Student: The target is ElaA from Aliiglaciecola, or possibly one domain of it: MDYCFYSFADLNLSQLYQILRLRQQVFMLEQKSFYEDIDNLDQQAQHLCVISADKQLMAYARLRFIEQLEPKTAYAKIERVVVDPNARGKKLAAKMMDKLLEHAAAEFGITQCSLSAQVDVADFYAKWGFKACGDVYDDGGIDHVDMELRRDI

The starting binder is a 66-residue miniprotein: SLPPPDTPAGRRHLARFKARAARFLERALKLSPAERSREIAEFRRAIAEDDRETFEDMLAEYFPQR

Predicted starting complex, target first:
């Protein structure tokens, strides 16, 4: 499995199609989660693609960088973490988390990261030092909590 | 860190884990029972063997983050 990062401008049409197909396949068709998946934020994002030896997209995540003014800081937001059903059970999500955090720090100098986790999946993200912050909230009938990580360097 | 499994706190923690696991297995069966036989078997194995790391890794892959 090759773990490849692309800006939106560096994606070709085939890659973009595979990303959107995988997100649709998992979120809408499998999970029945009918929300605005194509939300006009892909253009500003880094796209992590997990590519098999035969060039099939096996897993994906979106990494966005958010600037704040008080204090003036930037943080990374991890979104759209998906694994093709036929590729599950190979720890691809865990390896993607490693790559996302490494990429944010090494290429962008950004060590603060956030994500929105289902409460029952929060223990997975805690392995990288993510900690729940703020209140639990309902999203689509499932409890969610925001989680944050600060890595020094 | 997890309490030792042979203590009262460890037994309560294991019971909570198994209840969570059973709930998520039932949810997984409703979504894609025919396509998920391998994943269902691995979920069942992880629960039966108290393999929490495999269970949490698979849970994150099966219930994707938006």
């Amino acid at each position: 499995m090759d773990y490849c990062f692309y800006s939106f401008a560096d994606l070709n049409l085939s890659q973009l199609y595979q990303i959107l197909r995988l997100r649709q396949q998992v979120f809408m068709l499998e999970q029945k989660s009918f929300y605005e998946d194509i939300d006009n934020l892909d253009q500003q994002a880094q796209h992590l693609c997990v590519i098999s030896a035969d060039k099939q997209l096996m897993a994906y995540a979106r990494l966005r960088f958010i600037e704040q003014l008080e204090p003036k800081t930037a943080y990374a937001k991890i979104e759209r973490v998906v694994v093709d059903p036929n590729a599950r059970g190979k720890k691809l999500a865990a390896k993607m988390m490693d790559k996302l955090l490494e990429h944010a720090a090494a290429e962008f100098g950004i060590t603060q990261c956030s994500l929105s986790a289902q409460v029952d999946v929060a223990d997975f993200y805690a392995k990288w030092g993510f900690k729940a912050c703020g209140d639990v909230y309902d999203d689509g009938g499932i409890d969610h909590v925001d989680m944050e990580l600060r890595r020094d360097i | 860190s997890l309490p030792p499994p042979d203590t009262p706190a460890g037994r309560r923690h294991l019971a909570r884990f198994k209840a969570r696991a059973a709930r998520f297995l039932e949810r997984a069966l409703k979504l894609s029972p025919a396509e998920r036989s391998r994943e269902i078997a691995e979920f069942r194995r992880a629960i039966a063997e108290d393999d929490r790391e495999t269970f949490e890794d698979m849970l994150a892959e099966y219930f994707p983050q938006r």

Where do they meet?

Tutor: The binder's third helix lies against target Val121, Phe124 and the Arg88–Ala93 stretch, while its tail pairs with the strand carrying target Arg80 and Val81. All structures and binding effects here come from computation, not measurement.

Student: In round one, are F63Y and R66Y expected to enhance or reduce affinity?

Tutor: Expected to do neither. Binder Tyr63 sits closer against target Gln118 and Val121. In the tail, Tyr66 keeps arginine's contacts with target Phe27, Ser33, Tyr35 and Arg80, suggesting that its charge is dispensable here. The start remains the running best.

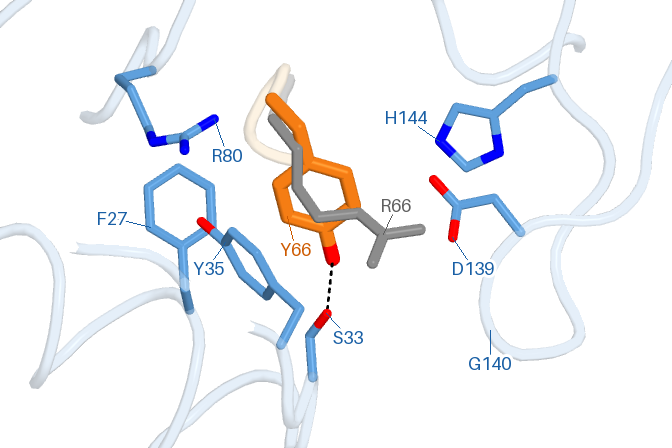
R66Y near target Phe27, Ser33, Tyr35 and Arg80, with the old side chain gray, the new one orange and target residues blue. The close-ups each come from a single predicted structure, whose polar contacts are dashed; the description keeps to bonds found in a majority of the models.

Student: What's the verdict on E61M with Q65V?

Tutor: Unfavourable, with weaker predicted binding and no reliable placement. Binder Glu61 hydrogen-bonds to the backbone of target Gly89, Leu92 and Ala93, and Gln65 to that of Ile78. Nonpolar replacements probably leave those groups without partners.

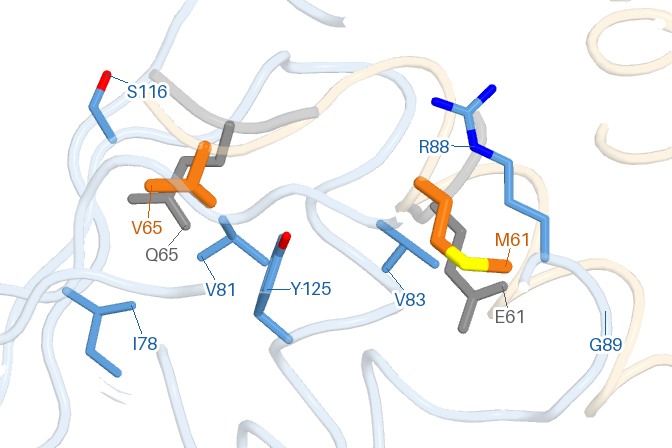
Q65V and E61M near target Ile78, Val81, Arg88 and Gly89.

Student: Does the binder bind better with F24Y, L31I and R66W?

Tutor: No, about the same in prediction. Binder Tyr24 adds a hydrogen bond to target Asp120, and residue 31 shifts from target Gln31 to Glu30. Trp66 loses the bond to target Ser33 but still covers Phe27 and Tyr35. None is kept.

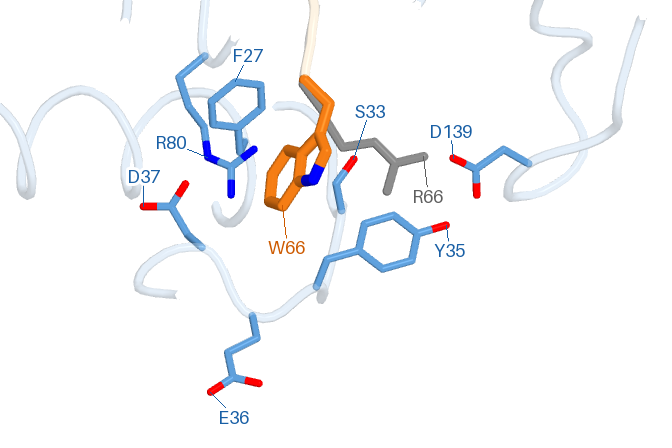
R66W near target Phe27, Tyr35, Asp37 and Arg80.

Student: What's the predicted effect of L2F and L59F?

Tutor: Strongly positive, making this the running best. Binder residue 2 has no lasting target contact either way. In the third helix, Phe59 reaches target Asp120 as well as leucine's partner, Val121. Elsewhere, binder Lys18, Leu29 and Ser37 engage target Gly89, Glu30 and Asp120, while Arg20, Phe24 and Arg52 lose contacts. The binder may be reseating, though neither edit can be credited alone.

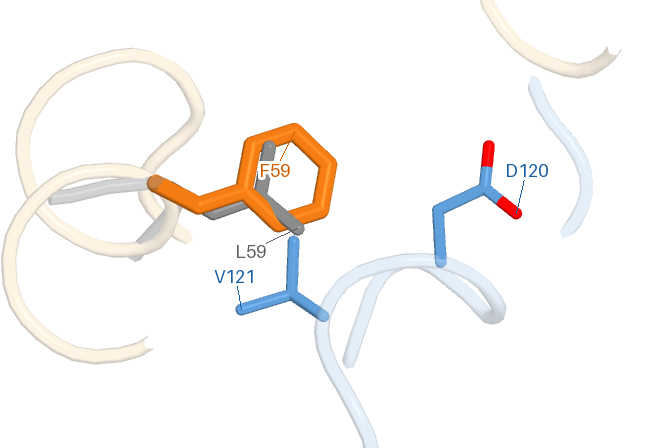
L59F beside target Asp120 and Val121.

Student: Are Y62D and F63K expected to enhance or reduce affinity?

Tutor: Expected to reduce it sharply, leaving the placement uncertain. Binder Tyr62 rests on target Arg88, and Phe63 grazes Gln31, Gln118 and Val121. Replacing both rings with charges may strip useful nonpolar surface from the helix end.

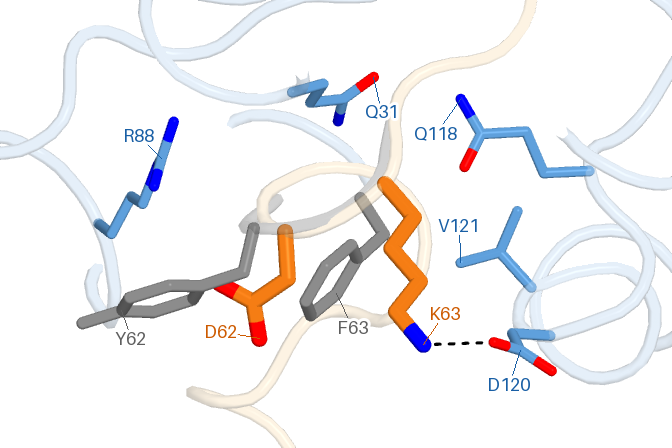
F63K and Y62D near target Gln31, Arg88, Gln118 and Val121.

Student: What's the verdict on Y62L with P64M?

Tutor: Very unfavourable in prediction, with no dependable pose. Binder Pro64 nestles among target Val26, Phe27, Gln31 and Val82, where methionine may be too long. Losing the Tyr62 ring from target Arg88 could matter too.

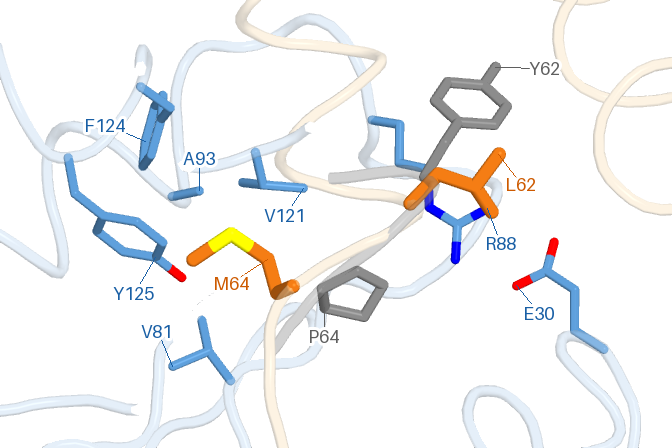
P64M and Y62L near target Glu30, Val81, Arg88 and Tyr125.

Student: Does it bind better with R44E, E53G and P64E?

Tutor: No, it's predicted to be much worse, and no convincing complex forms. Binder Arg44 bonds to the backbone of target Asp120, and Glu53 pairs with Lys127. The edits remove both side chains and bring a charge into Pro64's largely nonpolar surroundings, so any could be responsible.

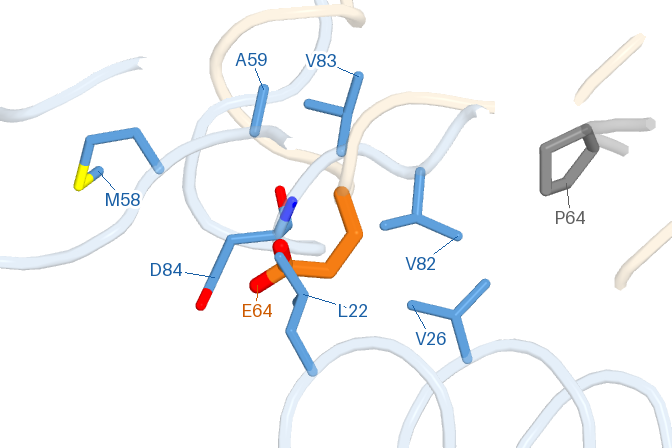
P64E laid onto the earlier design's pose, near target Leu22, Val26, Val82 and Val83.

Student: What's the predicted effect of K18Q, E53M and A60F?

Tutor: Strongly negative. Binder Phe60 reaches beyond alanine's partner, target Phe124, to Val81, Ala93, Met97, Val121 and Tyr125. But binder Gln18 loses the bond to target Gly89, Met53 the salt bridge to Lys127, and Asp57 its bridge to Lys91. Either those losses outweigh the packing or the ring crowds the site.

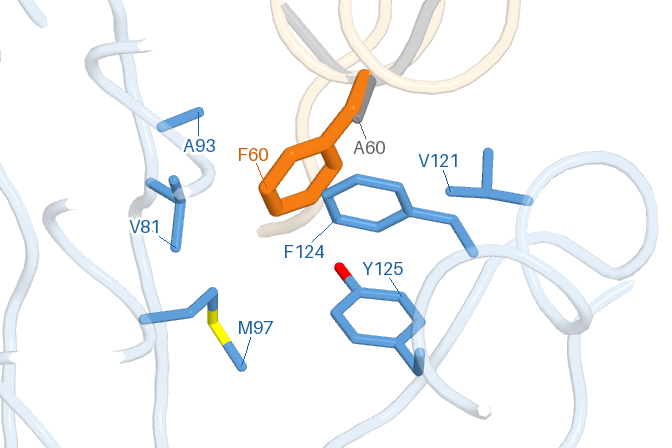
A60F among target Val81, Ala93, Met97, Val121, Phe124 and Tyr125.

Student: Are K18R, P33G and F63L expected to enhance or reduce affinity?

Tutor: Expected to reduce it greatly. Binder Leu63 settles against target Gln118 and Val121, but Arg18 misses lysine's bond to Gly89, and Gly33 gives up a light touch on Gly141 and Ile142. Binder Leu29 and Ser37 also lose contacts, perhaps because glycine loosens the second helix.

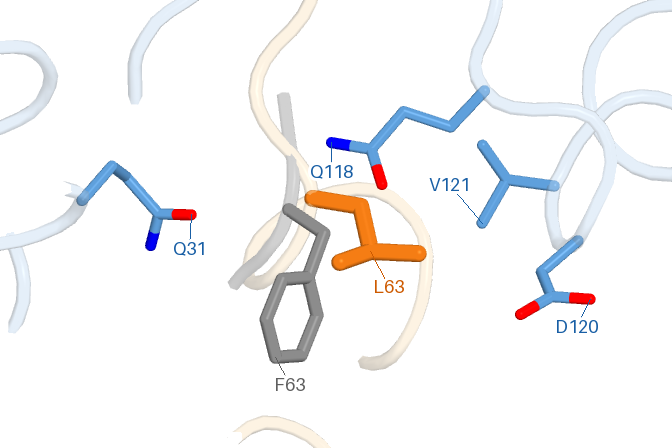
F63L near target Gln31, Gln118, Asp120 and Val121.

Student: What's the verdict on F59E, E61D and P64G?

Tutor: Favourable: predicted binding improves, and this becomes the running best. Binder Asp61 bonds to every backbone position from target Gly89 to Ala93, adding Lys90 and Lys91 to glutamate's partners. The shorter acid plausibly fits this cradle of amides better. Binder Glu59 and Gly64 touch the target only lightly, giving up their predecessors' packing, while Arg36 gains target Gln118 and Asp120. The credit can't be divided.

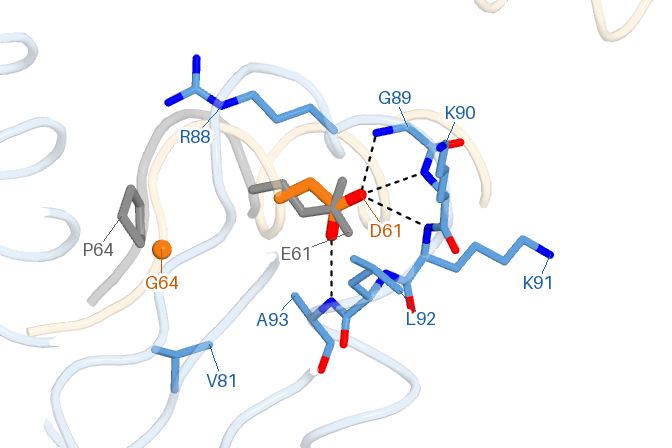
E61D and P64G near target Val81 and the Arg88–Ala93 stretch.

Student: Does it bind better with H13R and E59L?

Tutor: No, far worse by prediction. Binder residue 13 stays clear of the target, and residue 59 only brushes it either way. Binder Lys18 and Leu29 lose their contacts while Arg23 and Leu31 gain some, suggesting a shifted pose.

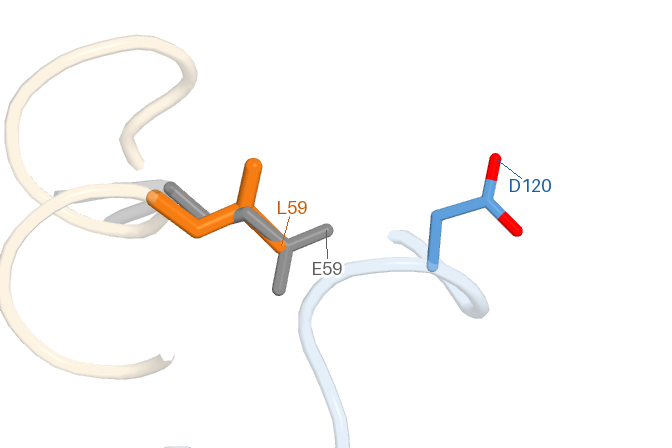
E59L beside target Asp120.

Student: What's the predicted effect of K18E with E59L?

Tutor: Strongly negative. Binder Glu18 loses the bond to target Gly89, and Leu59 merely skims Asp120 and Val121. Binder Arg20 and Arg23 engage the target's Asp120–Asp123 patch as Leu29 and Arg36 lose contacts. E59L is common to both setbacks, though its own contacts don't explain them.

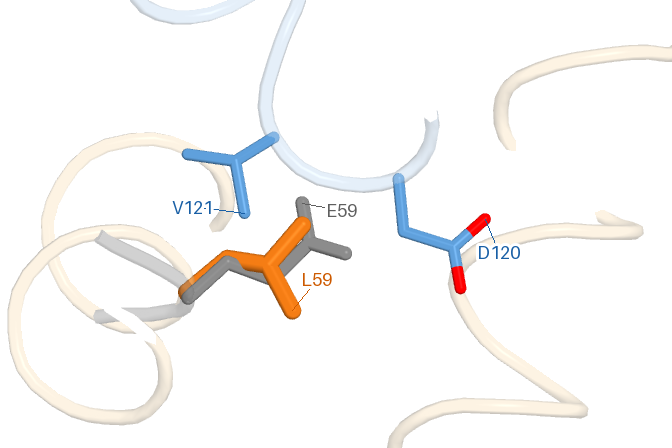
E59L beside target Asp120 and Val121.

Student: Are H13R and A46R expected to enhance or reduce affinity?

Tutor: Expected to do neither, so they aren't kept. Neither binder position holds a target contact, before or after. H13R looks tolerable, which points further toward E59L as the earlier problem.

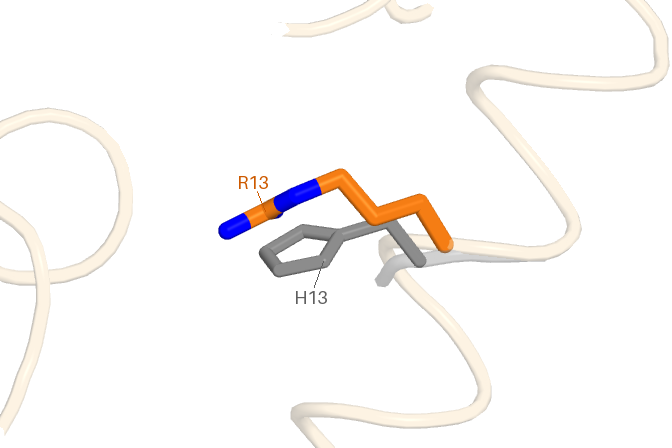
H13R, with no target residue close enough to draw.

Student: What's the verdict on E53R, Q65R and R66I?

Tutor: Very unfavourable in prediction, without a trustworthy pose. Binder Arg53 would face target Lys127, replacing attraction with repulsion. Binder Gln65 bonds to the backbone of target Ile78 and Ser116, where arginine may not fit, and isoleucine can't reproduce Arg66's bonds to Ser33 and Asp139.

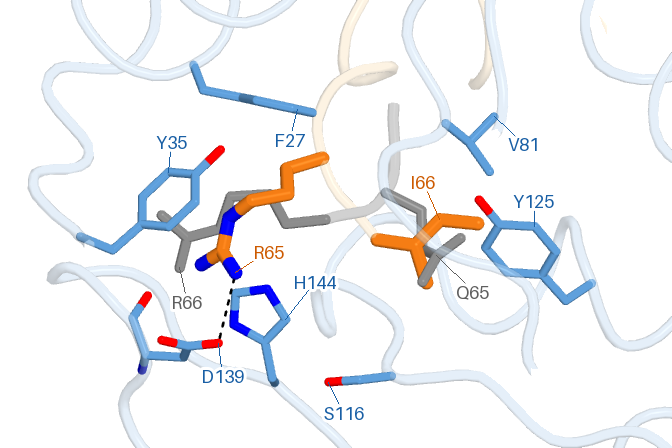
Q65R and R66I near target Phe27, Tyr35, Ser116 and Asp139.

Student: Does it bind better with D57S, F63V and G64N?

Tutor: No, it's modelled as much worse. Binder Asn64 fills more space, against target Val26, Val81 and Val82, and bonds to Val83. But Val63 loses backbone bonds to target Gln31 and Gln118, and Ser57 trades a salt bridge with Lys127 for a hydrogen bond. Binder Glu53 loses its bridge too, so weaker charge pairing may contribute.

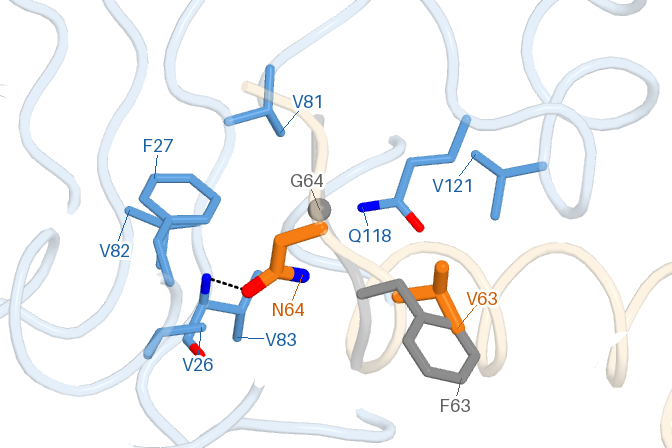
G64N and F63V near target Val26, Val81, Val82, Val83 and Gln118.

Student: What's the predicted effect of R44Y, E59K and F63Y?

Tutor: Strongly negative, with the placement unresolved. Tyrosine can't replace binder Arg44's salt bridge to target Asp123, and Lys59 reverses a charge at the interface edge. Binder Tyr63, at the position beside target Val121, was tolerated earlier, making it a weaker suspect.

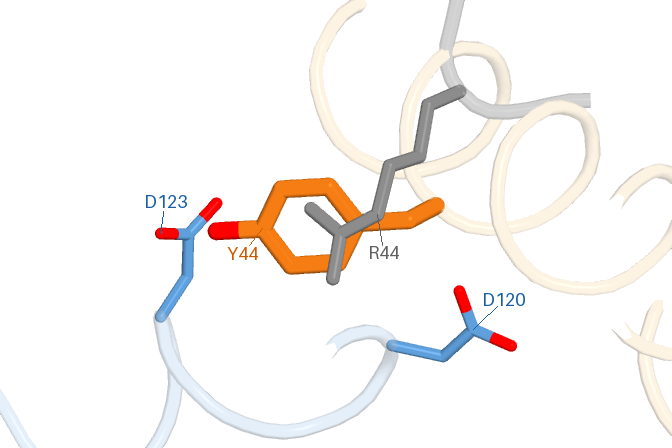
R44Y laid onto the earlier design's pose, near target Asp120 and Asp123.

Student: Are P33D, R44W and D61V expected to enhance or reduce affinity?

Tutor: Expected to reduce it severely, with no credible pose. Binder Pro33 rests on target Gly141, and Arg44 holds Asp120 and Asp123. Both are replaced, while Val61 offers no side-chain oxygens to the target's Gly89–Ala93 backbone, probably a costly loss.

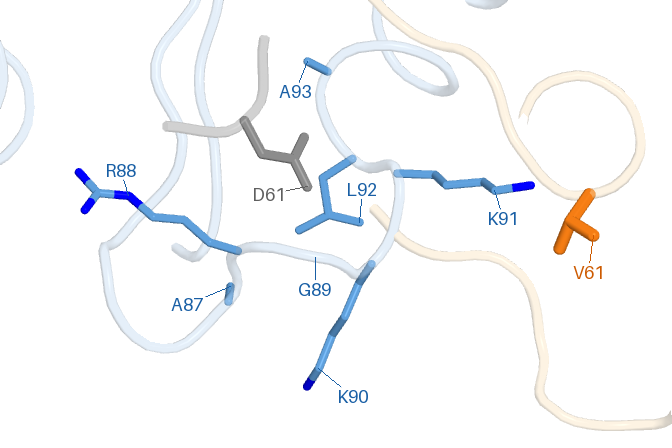
D61V laid onto the earlier design's pose, against target Ala87 through Ala93.

Student: What's the verdict on L29F with D57S?

Tutor: Very unfavourable for predicted binding. Binder Phe29 keeps leucine's contacts with target Glu30 and Gln31 and adds Arg88. Ser57, however, loses the bridge to target Lys127 and its packing against Lys91, and binder Arg36 releases Gln118. Both designs with D57S fare badly, suggesting that the acid matters.

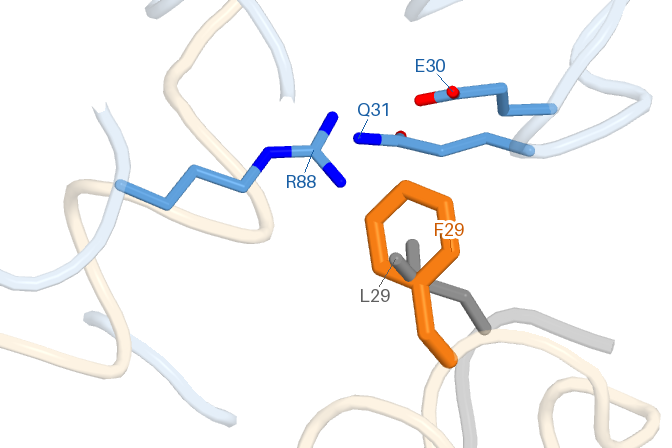
L29F near target Glu30, Gln31 and Arg88.

Student: Which design is best overall?

Tutor: The one from round ten, carrying L2F, L59E, E61D and P64G relative to the start. It has a confidently modelled interface and far better predicted binding: SFPPPDTPAGRRHLARFKARAARFLERALKLSPAERSREIAEFRRAIAEDDRETFEDMEADYFGQR

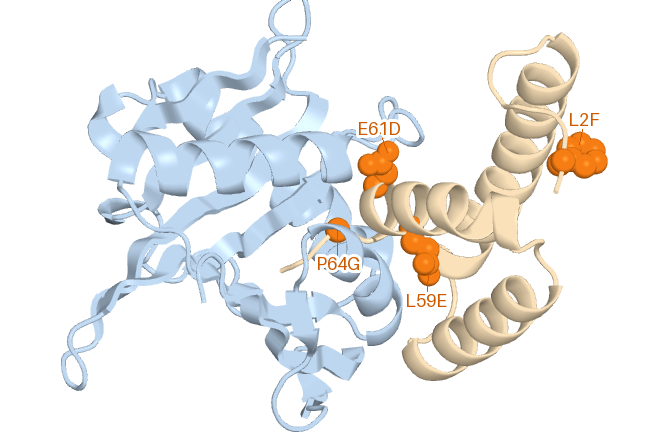
The final complex, with the target pale blue, the binder pale orange and side chains that differ from the start as orange spheres.

Student: So what does this target want from a binder?

Tutor: The predictions favour a short acid at binder position 61, cradled by the target's Gly89–Ala93 backbone, and a tail that pairs with target Arg80 and Val81. That tail does best with Gly64, Gln65 and a broad or long side chain at 66 over target Phe27 and Tyr35. Binder rings at 62 and 63 cover target Arg88 and Val121, with a small Ala60 against Phe124.

Around that core, they favour complementary charges: binder Glu53 and Asp57 for target Lys127, and binder Arg36 and Arg44 for target Asp120 and Asp123. Binder Lys18 supplies a bond to target Gly89, and Glu59 appears worth keeping despite its slight contact.

They disfavour nonpolar residues at 61, long side chains at 64, and extra packing that comes with lost salt bridges. Since the edits always come in groups, each single-position preference remains an inference.